The starting design was an antibody Fv set against an FHA domain-containing protein from an unclassified Microbacterium. All structures and binding effects described here, however plausible, are predictions rather than measurements.

Target sequence: APPVADASSPAAVLEFDTGARIALPGAGILIGRDPSPAPGDNGLTLVPIEDPTKSISKTHLALLRTGGAIIAVDRASTNGSALIRDGAEHSLPPGQGVTVRSGDTLLLGDRRALIRIG

Starting design: VH: DVQLQESGPSLVKPSQTLSLTCSVTGDKITWSPWSWIRKFPGNRLEYMGYVSRKGKSDYNPSLKSRISITRDTSKNQYYLDLNSVTTEDTATYYCANFLGEYWGQGTLVTVSA VL: DIVLTQSPATLSVTPGNSVSLSCRASQSVKESLHWYQQKSHESPRLLIKYTSYRLSGIPSRFRGRGRGTRFRLSINSVETEDFGMYFCQQVLELPLTFGGGTKLEIK

Predicted starting complex, target first:
Amino acid sequence: APPVADASSPAAVLEFDTGARIALPGAGILIGRDPSPAPGDNGLTLVPIEDPTKSISKTHLALLRTGGAIIAVDRASTNGSALIRDGAEHSLPPGQGVTVRSGDTLLLGDRRALIRIG
Amino acid sequence: DVQLQESGPSLVKPSQTLSLTCSVTGDKITWSPWSWIRKFPGNRLEYMGYVSRKGKSDYNPSLKSRISITRDTSKNQYYLDLNSVTTEDTATYYCANFLGEYWGQGTLVTVSA
Amino acid sequence: DIVLTQSPATLSVTPGNSVSLSCRASQSVKESLHWYQQKSHESPRLLIKYTSYRLSGIPSRFRGRGRGTRFRLSINSVETEDFGMYFCQQVLELPLTFGGGTKLEIK
Repeated sequence: APPVADASSPAAVLEFDTGARIALPGAGILIGRDPSPAPGDNGLTLVPIEDPTKSISKTHLALLRTGGAIIAVDRASTNGSALIRDGAEHSLPPGQGVTVRSGDTLLLGDRRALIRIG
Repeated sequence: DVQLQESGPSLVKPSQTLSLTCSVTGDKITWSPWSWIRKFPGNRLEYMGYVSRKGKSDYNPSLKSRISITRDTSKNQYYLDLNSVTTEDTATYYCANFLGEYWGQGTLVTVSA
Repeated sequence: DIVLTQSPATLSVTPGNSVSLSCRASQSVKESLHWYQQKSHESPRLLIKYTSYRLSGIPSRFRGRGRGTRFRLSINSVETEDFGMYFCQQVLELPLTFGGGTKLEIK
């Protein structure tokens, strides 16, 4: 079998339905209404978002750069997180890392954000 | 391409319930919140309320006693029921996604005896 | 309810000239303000979301700015298709109120 090539950590951008574009720096980001890091979240960039339907938890979702991948982790949000991939919705089990791909749309409560990688 | 289309009666008698349907294609109604908005004669727009991605509805307080917004996810449709209408409810009714990026064509509903 | 006051009520302009439409909120809406165009017998068309984010397909002559309680929509070099009604909407908290509109008409 051919060796598995290690991918560099490419540029990644989260495009929110509001029109805002958020780059994924260094270790990643923590998204919520008023995100508060837990132990182990040092280095994450905090990304507060406005939410008039009040559907977003204080600390809702993490996007983590690890091993050349980008991993989404729902932080036990009240209304949950999901991704849309190839026209289908996939719930994010709380606390479980899910690898995201370019073109995935993240659903955080009532908010939508498109992920572009590369 | 997301498209919305309102359907329902164009004439409703006072005291009856105005019932409208919004049919959505090109997106799933479980993927975002969806709104009802109306425009009165004289170009005044009023936000009526929405149904959330998870099916919870919230309303303009001025309508709270009379309004219901519901949905049927299997048909990809959501609905407006406005009870006990008067002639003051005569307006063009629009369905739209919550952020207002996509609107139906609008349907004029006249409330008249 | 957050009240949005648009001024002027009517704005007459010769095509080719530039205009600025005002929307004032009764309390801060931060940057949560949308701008719509509505022509006769058409549905509202979202031009600008969240103060400054122009939607795809909207000409670059449309630009939004502001924060808090004071917002403006600029239209550089007005074209004949730009005439119609313009509404602002706050999207910070329910009810998501609209302004009373500005009619942009040919001078």

Numbering runs sequentially along each chain. Antibody residues are labelled VH or VL, and unlabelled residues belong to the target.

VH Trp31 lay against Ile84, Gly87, Glu89 and Leu107 and hydrogen-bonded to Glu89. VH Arg53 formed a salt bridge with that same glutamate, touched Leu107, and made backbone-mediated hydrogen bonds with Gly109 and Asp110. VH Tyr50 and VH Phe98 met the loop around Thr53, while VH Asp27, VH Pro33 and VH Leu99 reached Arg112, Asp110 and Asp17, respectively. The light chain covered the stretch from Asp17 to Ala20.

The first variant was VL Tyr53→Leu/VL Leu92→Phe. The tyrosine, in CDR-L2, had rested on Gly19 and Ala20, while the CDR-L3 leucine only grazed Glu50 and Pro52. Predicted binding was about the same, so the starting design remained the current lead. VL Leu53 kept only the Gly19 contact and VL Phe92 found no lasting partner, suggesting that touching Ala20 was worth little.

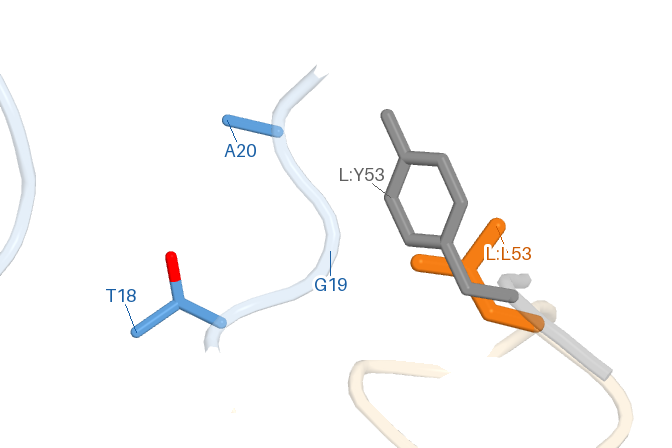
VL Tyr53→Leu beside Thr18, Gly19 and Ala20, with the old side chain in gray, the new one in orange and target residues in blue. Here and below, any dashes link polar atoms that lie close in one sampled model; the description keeps to bonds found in a majority of the models.

Next, VL Tyr50→Gln/VL Tyr53→Gln replaced the CDR-L2 rings lying over Thr18, Gly19 and Ala20. The modelled interaction held steady. The glutamines hydrogen-bonded to the backbones of Thr18 and Gly19, but VL Lys49 let go of Asp17 and Thr18. The new contacts may simply have offset the lost ones.

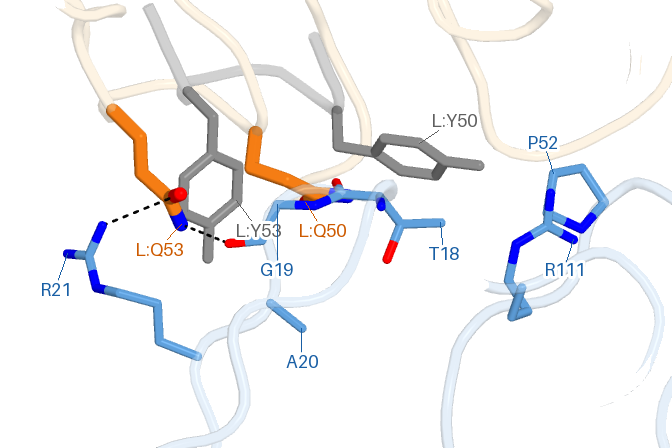
VL Tyr50→Gln/VL Tyr53→Gln, shown with Thr18, Gly19, Ala20 and Arg111.

VH Asp27→Trp/VL Tyr53→Trp put large aromatics in place of the CDR-H1 salt bridge to Arg112 and the tyrosine over Gly19 and Ala20. This was neither a better nor a poorer predicted binder. VH Trp27 leaned on Arg112, and VL Trp53 on Gly19. VH Glu101 took over the salt bridge to Arg112, which may have made up for the missing aspartate.

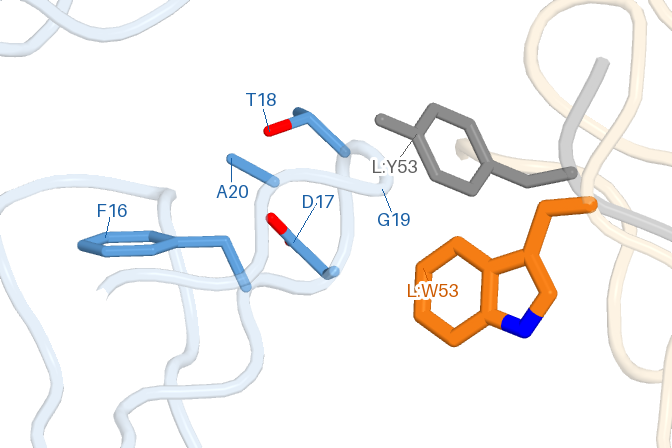
VL Tyr53→Trp beside the target stretch from Phe16 to Ala20.

With VL Tyr53→Gly/VL Leu92→Asn, the side chain covering Gly19 and Ala20 was removed, and the leucine near Glu50 and Pro52 became polar. Predicted binding hardly moved. Neither new residue held a contact, further evidence that the tyrosine's packing contributed little.

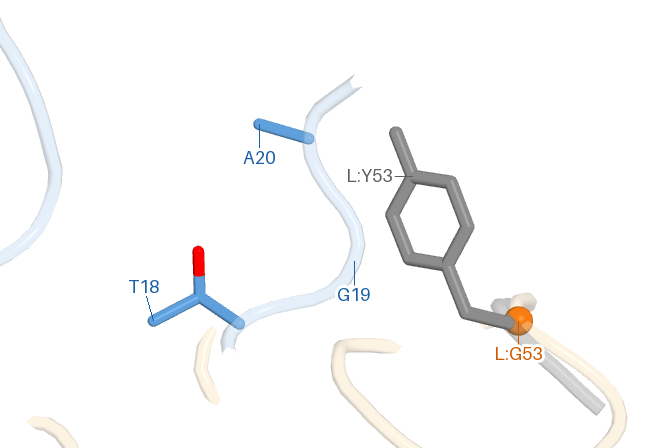
VL Tyr53→Gly next to Thr18, Gly19 and Ala20.

VH Ser52→Ala/VL Tyr53→Asp took the hydroxyl from a CDR-H2 serine that brushed Asp110 and swapped the same tyrosine for an acid. The modelled interaction was again essentially unchanged. VH Ala52 only skimmed Asp110, as VL Asp53 did Gly19, so neither the hydroxyl nor the ring seemed necessary.

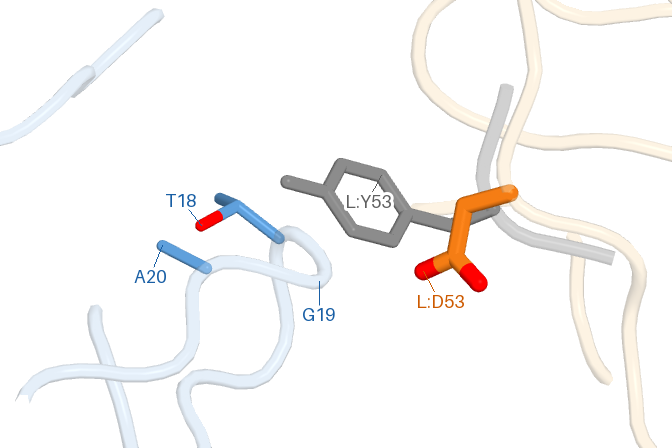
VL Tyr53→Asp with Thr18, Gly19 and Ala20.

In VH Pro33→Tyr/VL Lys49→Gln, the edits fell on the CDR-H1 proline against Asp110 and a framework lysine that touched Thr18 and hydrogen-bonded to the Asp17 backbone. The variant was a far poorer predicted binder. It could not be placed reliably on the target, leaving no contacts to interpret. A tyrosine might be too bulky for the proline's space, but either edit could have been responsible.

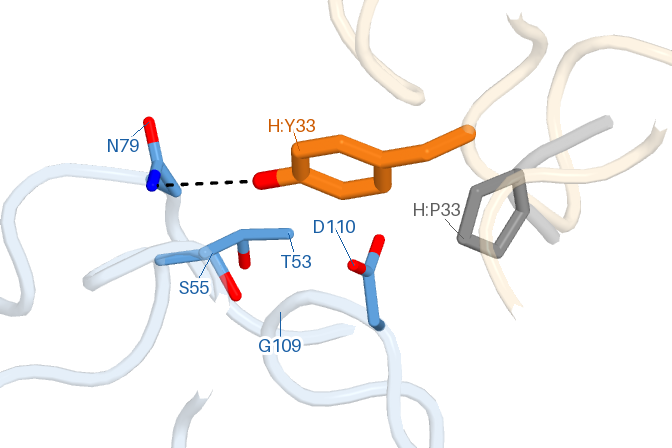
VH Pro33→Tyr, shown with Thr53, Gly109 and Asp110 of the target.

VH Arg53→Gln/VL Tyr53→Phe neutralized the CDR-H2 arginine spanning Glu89, Leu107, Gly109 and Asp110, and removed the hydroxyl from the ring over Gly19 and Ala20. The modelled interaction got much weaker. VH Gln53 kept the hydrogen bonds to Gly109 and Asp110 but lost Glu89 and Leu107, while VL Phe53 still touched Gly19. Since that VL position had tolerated more drastic edits, losing the arginine's charge and reach was the likelier cause.

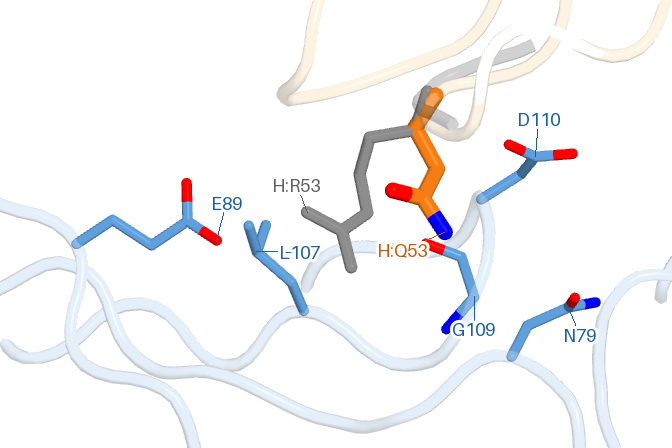
VH Arg53→Gln among Glu89, Leu107, Gly109 and Asp110.

The next variant, VH Thr30→Arg/VH Tyr50→Phe, changed a CDR-H1 threonine at the fringe of Glu89 and the CDR-H2 tyrosine on the target's Thr53. Predicted binding stayed level, and the starting design was still the current lead. VH Phe50 preserved the Thr53 contact, so the hydroxyl looked dispensable. VH Arg30 formed a salt bridge with Glu89, perhaps adding little because that acid already had an arginine partner.

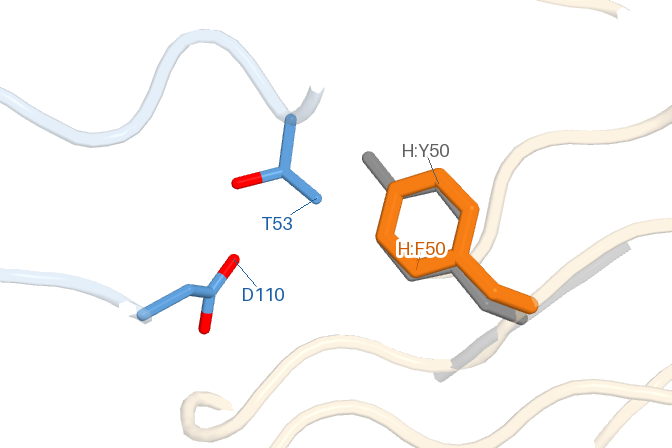
VH Tyr50→Phe beside the target's Thr53 and Asp110.

VH Leu99→Glu/VL Leu96→Phe altered both CDR3 loops. The VH leucine had rested against Asp17, and the VL leucine had no consistent contact. The modelled interaction got stronger, and this variant became the current lead. VH Glu99 formed a salt bridge with Arg111, despite sitting near the like charge of Asp17, and VL Phe96 reached Pro52. Aromatic rings pack well against proline, so either new contact, or both, could explain the gain.

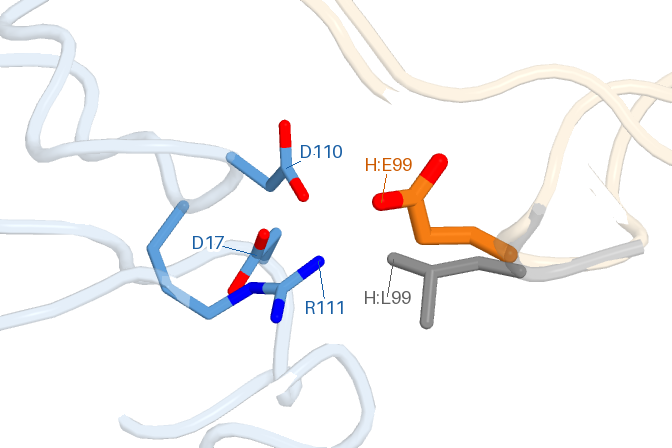
VH Leu99→Glu with Asp17, Asp110 and Arg111.

On that background, VH Trp31→Phe/VH Glu99→Leu shrank the CDR-H1 ring lying on Ile84, Gly87 and Glu89 and reverted the glutamate paired with Arg111. The result was a comparable predicted binder and was not carried forward. VH Phe31 still covered Ile84 and Glu89, without the hydrogen bond, and VH Leu99 returned to Asp17. This hints that VL Phe96 mattered more than the salt bridge, although the simultaneous edit at VH Trp31 prevents a clean comparison.

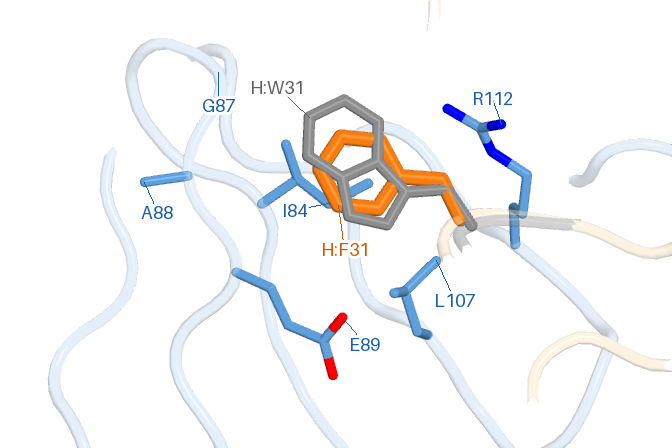
VH Trp31→Phe beside Ile84, Gly87, Glu89 and Leu107.

VH Arg53→Lys/VH Glu101→Ile exchanged the arginine on Glu89 and Leu107 for another cation and replaced a CDR-H3 glutamate that had no regular target partner. Predicted binding fell sharply. VH Lys53 stayed by Gly109 and Asp110 but engaged neither Glu89 nor Leu107, and VH Ile101 made no lasting contact. The resemblance to the glutamine variant suggests that charge alone could not replace arginine's longer, forked side chain, though the isoleucine may have contributed.

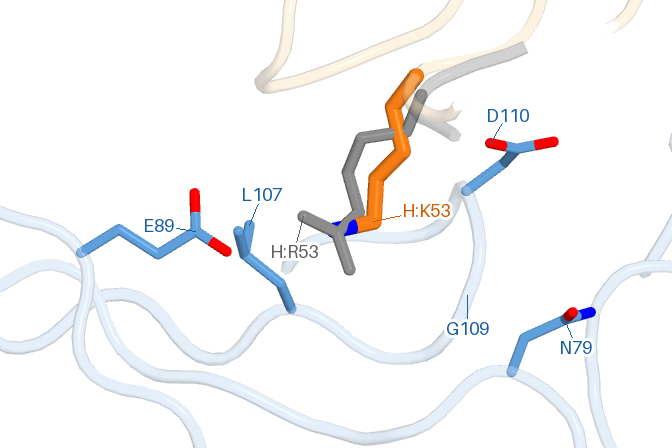
VH Arg53→Lys with Asn79, Glu89, Leu107, Gly109 and Asp110.

VH Trp31→Asn/VH Tyr50→Val substituted smaller residues for the rings on the Ile84 patch and the target's Thr53. This was a much poorer predicted binder than the current lead. VH Val50 still touched Thr53, but VH Asn31 left Ile84, Gly87 and Glu89, making only a hydrogen bond from its backbone to Arg112. As phenylalanine had been tolerated there, the loss of aromatic cover is a plausible reason, with the valine's share unknown.

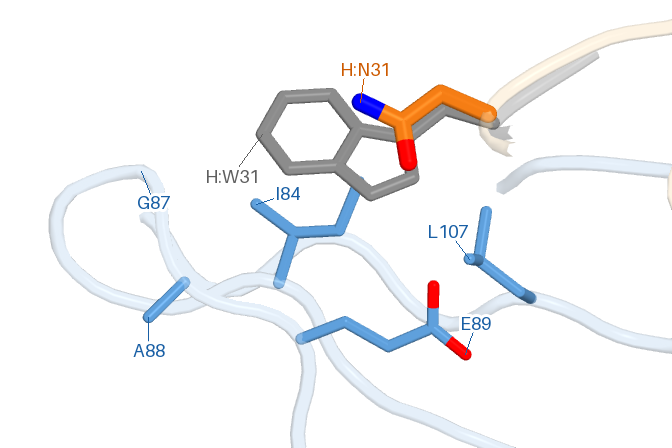
VH Trp31→Asn near Ile84, Gly87, Glu89 and Leu107.

VH Glu101→Asp/VL Leu92→Lys edited two CDR3 residues that had no persistent target contact in the current lead. The variant was a better predicted binder and became the current lead in turn. VH Asp101 stayed clear of the target, and VL Lys92 merely grazed Pro52. Elsewhere, hydrogen bonds appeared from VL Ser32 to Glu50 and from VL Tyr50 to Arg111. The edited residues' own contacts do not explain the gain, which may have come from a subtle shift of the loops.

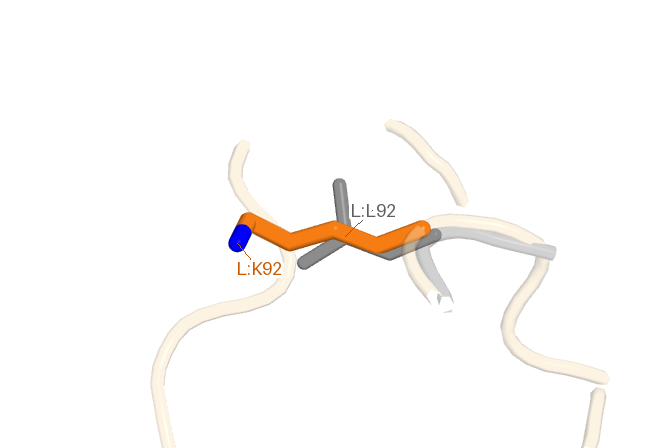
VL Leu92→Lys, with no target residue near enough to be drawn.

VH Ser52→Leu/VH Phe98→Tyr then enlarged the serine beside Asp110 and added a hydroxyl to the CDR-H3 ring on Pro52 and Thr53. The modelled interaction became far weaker. VH Leu52 pressed against Thr53 and Asp110, VH Tyr98 lost Pro52, and the bond from VL Ser32 to Glu50 disappeared. Extra bulk from either edit may have disturbed the fit around this target loop.

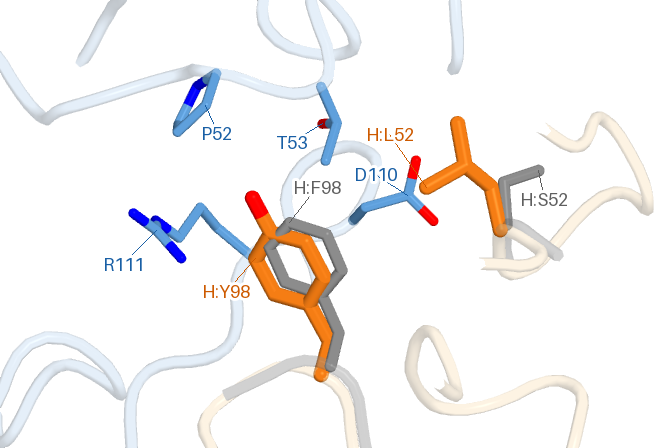
VH Ser52→Leu/VH Phe98→Tyr with Pro52, Thr53, Asp110 and Arg111.

VH Arg53→Met/VL Tyr50→Ile put hydrophobic side chains in place of the arginine paired with Glu89 and the tyrosine that now touched Thr18, Glu50 and Arg111. The variant was a poorer predicted binder. VH Met53 held only Asp110, and VL Ile50 only Thr18. Losing the Glu89 salt bridge and the Arg111 hydrogen bond probably mattered, though their effects cannot be separated.

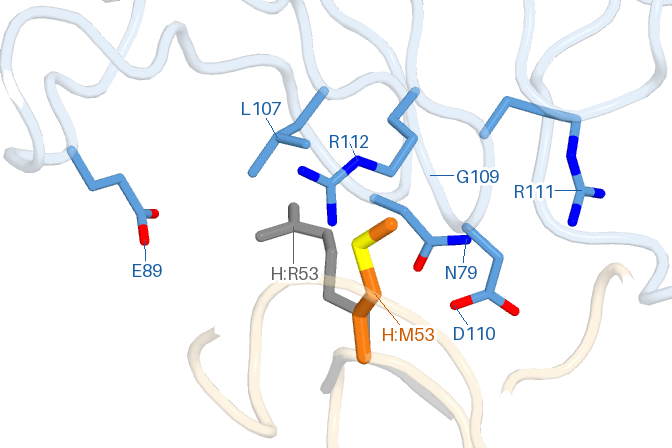
VH Arg53→Met among Glu89, Leu107, Gly109 and Asp110.

VH Trp31→Asn/VH Arg53→Tyr changed both residues bonded to Glu89, which between them also covered Ile84, Gly87 and Leu107. Predicted binding was far weaker. No dependable arrangement of the complex emerged, so the reason is uncertain, but the result fits the earlier variants that lacked either the aromatic ring or the arginine.

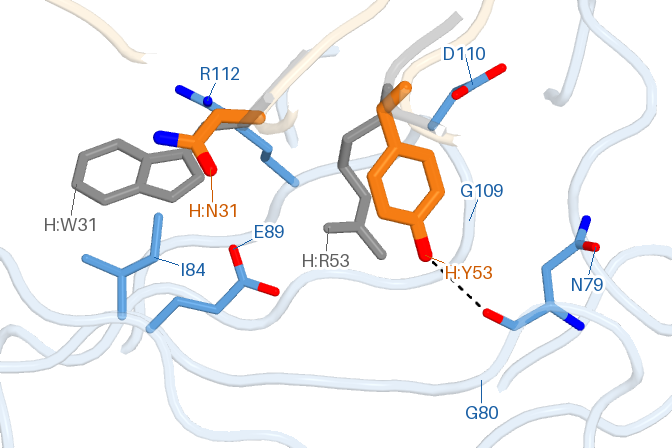
VH Trp31→Asn/VH Arg53→Tyr, shown with Ile84, Glu89, Gly109 and Asp110.

The best design overall therefore carried VH Leu99→Glu/VH Glu101→Asp/VL Leu92→Lys/VL Leu96→Phe. It was a far better predicted binder than the starting design, and its interface was modelled with confidence.

Final design: VH: DVQLQESGPSLVKPSQTLSLTCSVTGDKITWSPWSWIRKFPGNRLEYMGYVSRKGKSDYNPSLKSRISITRDTSKNQYYLDLNSVTTEDTATYYCANFEGDYWGQGTLVTVSA VL: DIVLTQSPATLSVTPGNSVSLSCRASQSVKESLHWYQQKSHESPRLLIKYTSYRLSGIPSRFRGRGRGTRFRLSINSVETEDFGMYFCQQVKELPFTFGGGTKLEIK

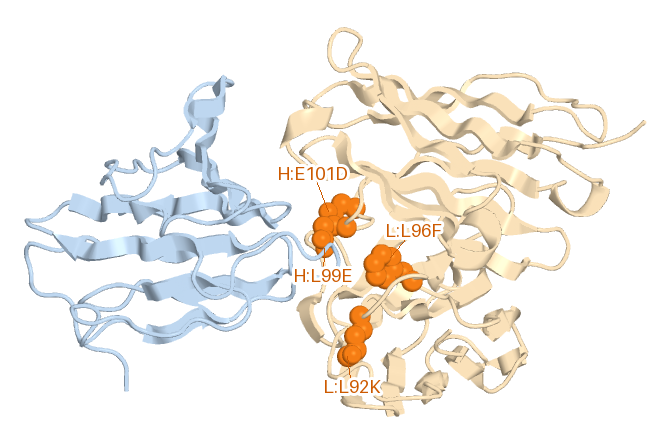
The whole final complex, with the target in pale blue, the binder in pale orange and side chains that differ from the start as orange spheres.

Against this target, the predictions favor keeping VH Arg53 to link Glu89 and Leu107 with the Gly109–Asp110 loop, since every variant that replaced it fared worse, even with lysine. They also favor an aromatic at VH position 31 over Ile84, either tryptophan or phenylalanine. Around the target's Pro52 and Thr53, the preferred set was VH Phe98, VL Phe96 and a tyrosine or phenylalanine at VH position 50. VH Asp101 and VL Lys92 helped as a pair, apparently indirectly. VH Glu99 and VL Tyr50 offered polar partners to Arg111, though the glutamate did not look essential.

VL position 53 accepted everything tried, from glycine to tryptophan, with no predicted gain. Because all edits came in pairs, the warnings are inferences: avoid a small polar residue at VH position 31, added bulk at VH positions 52 and 98 together, and replacing VH Pro33 along with VL Lys49.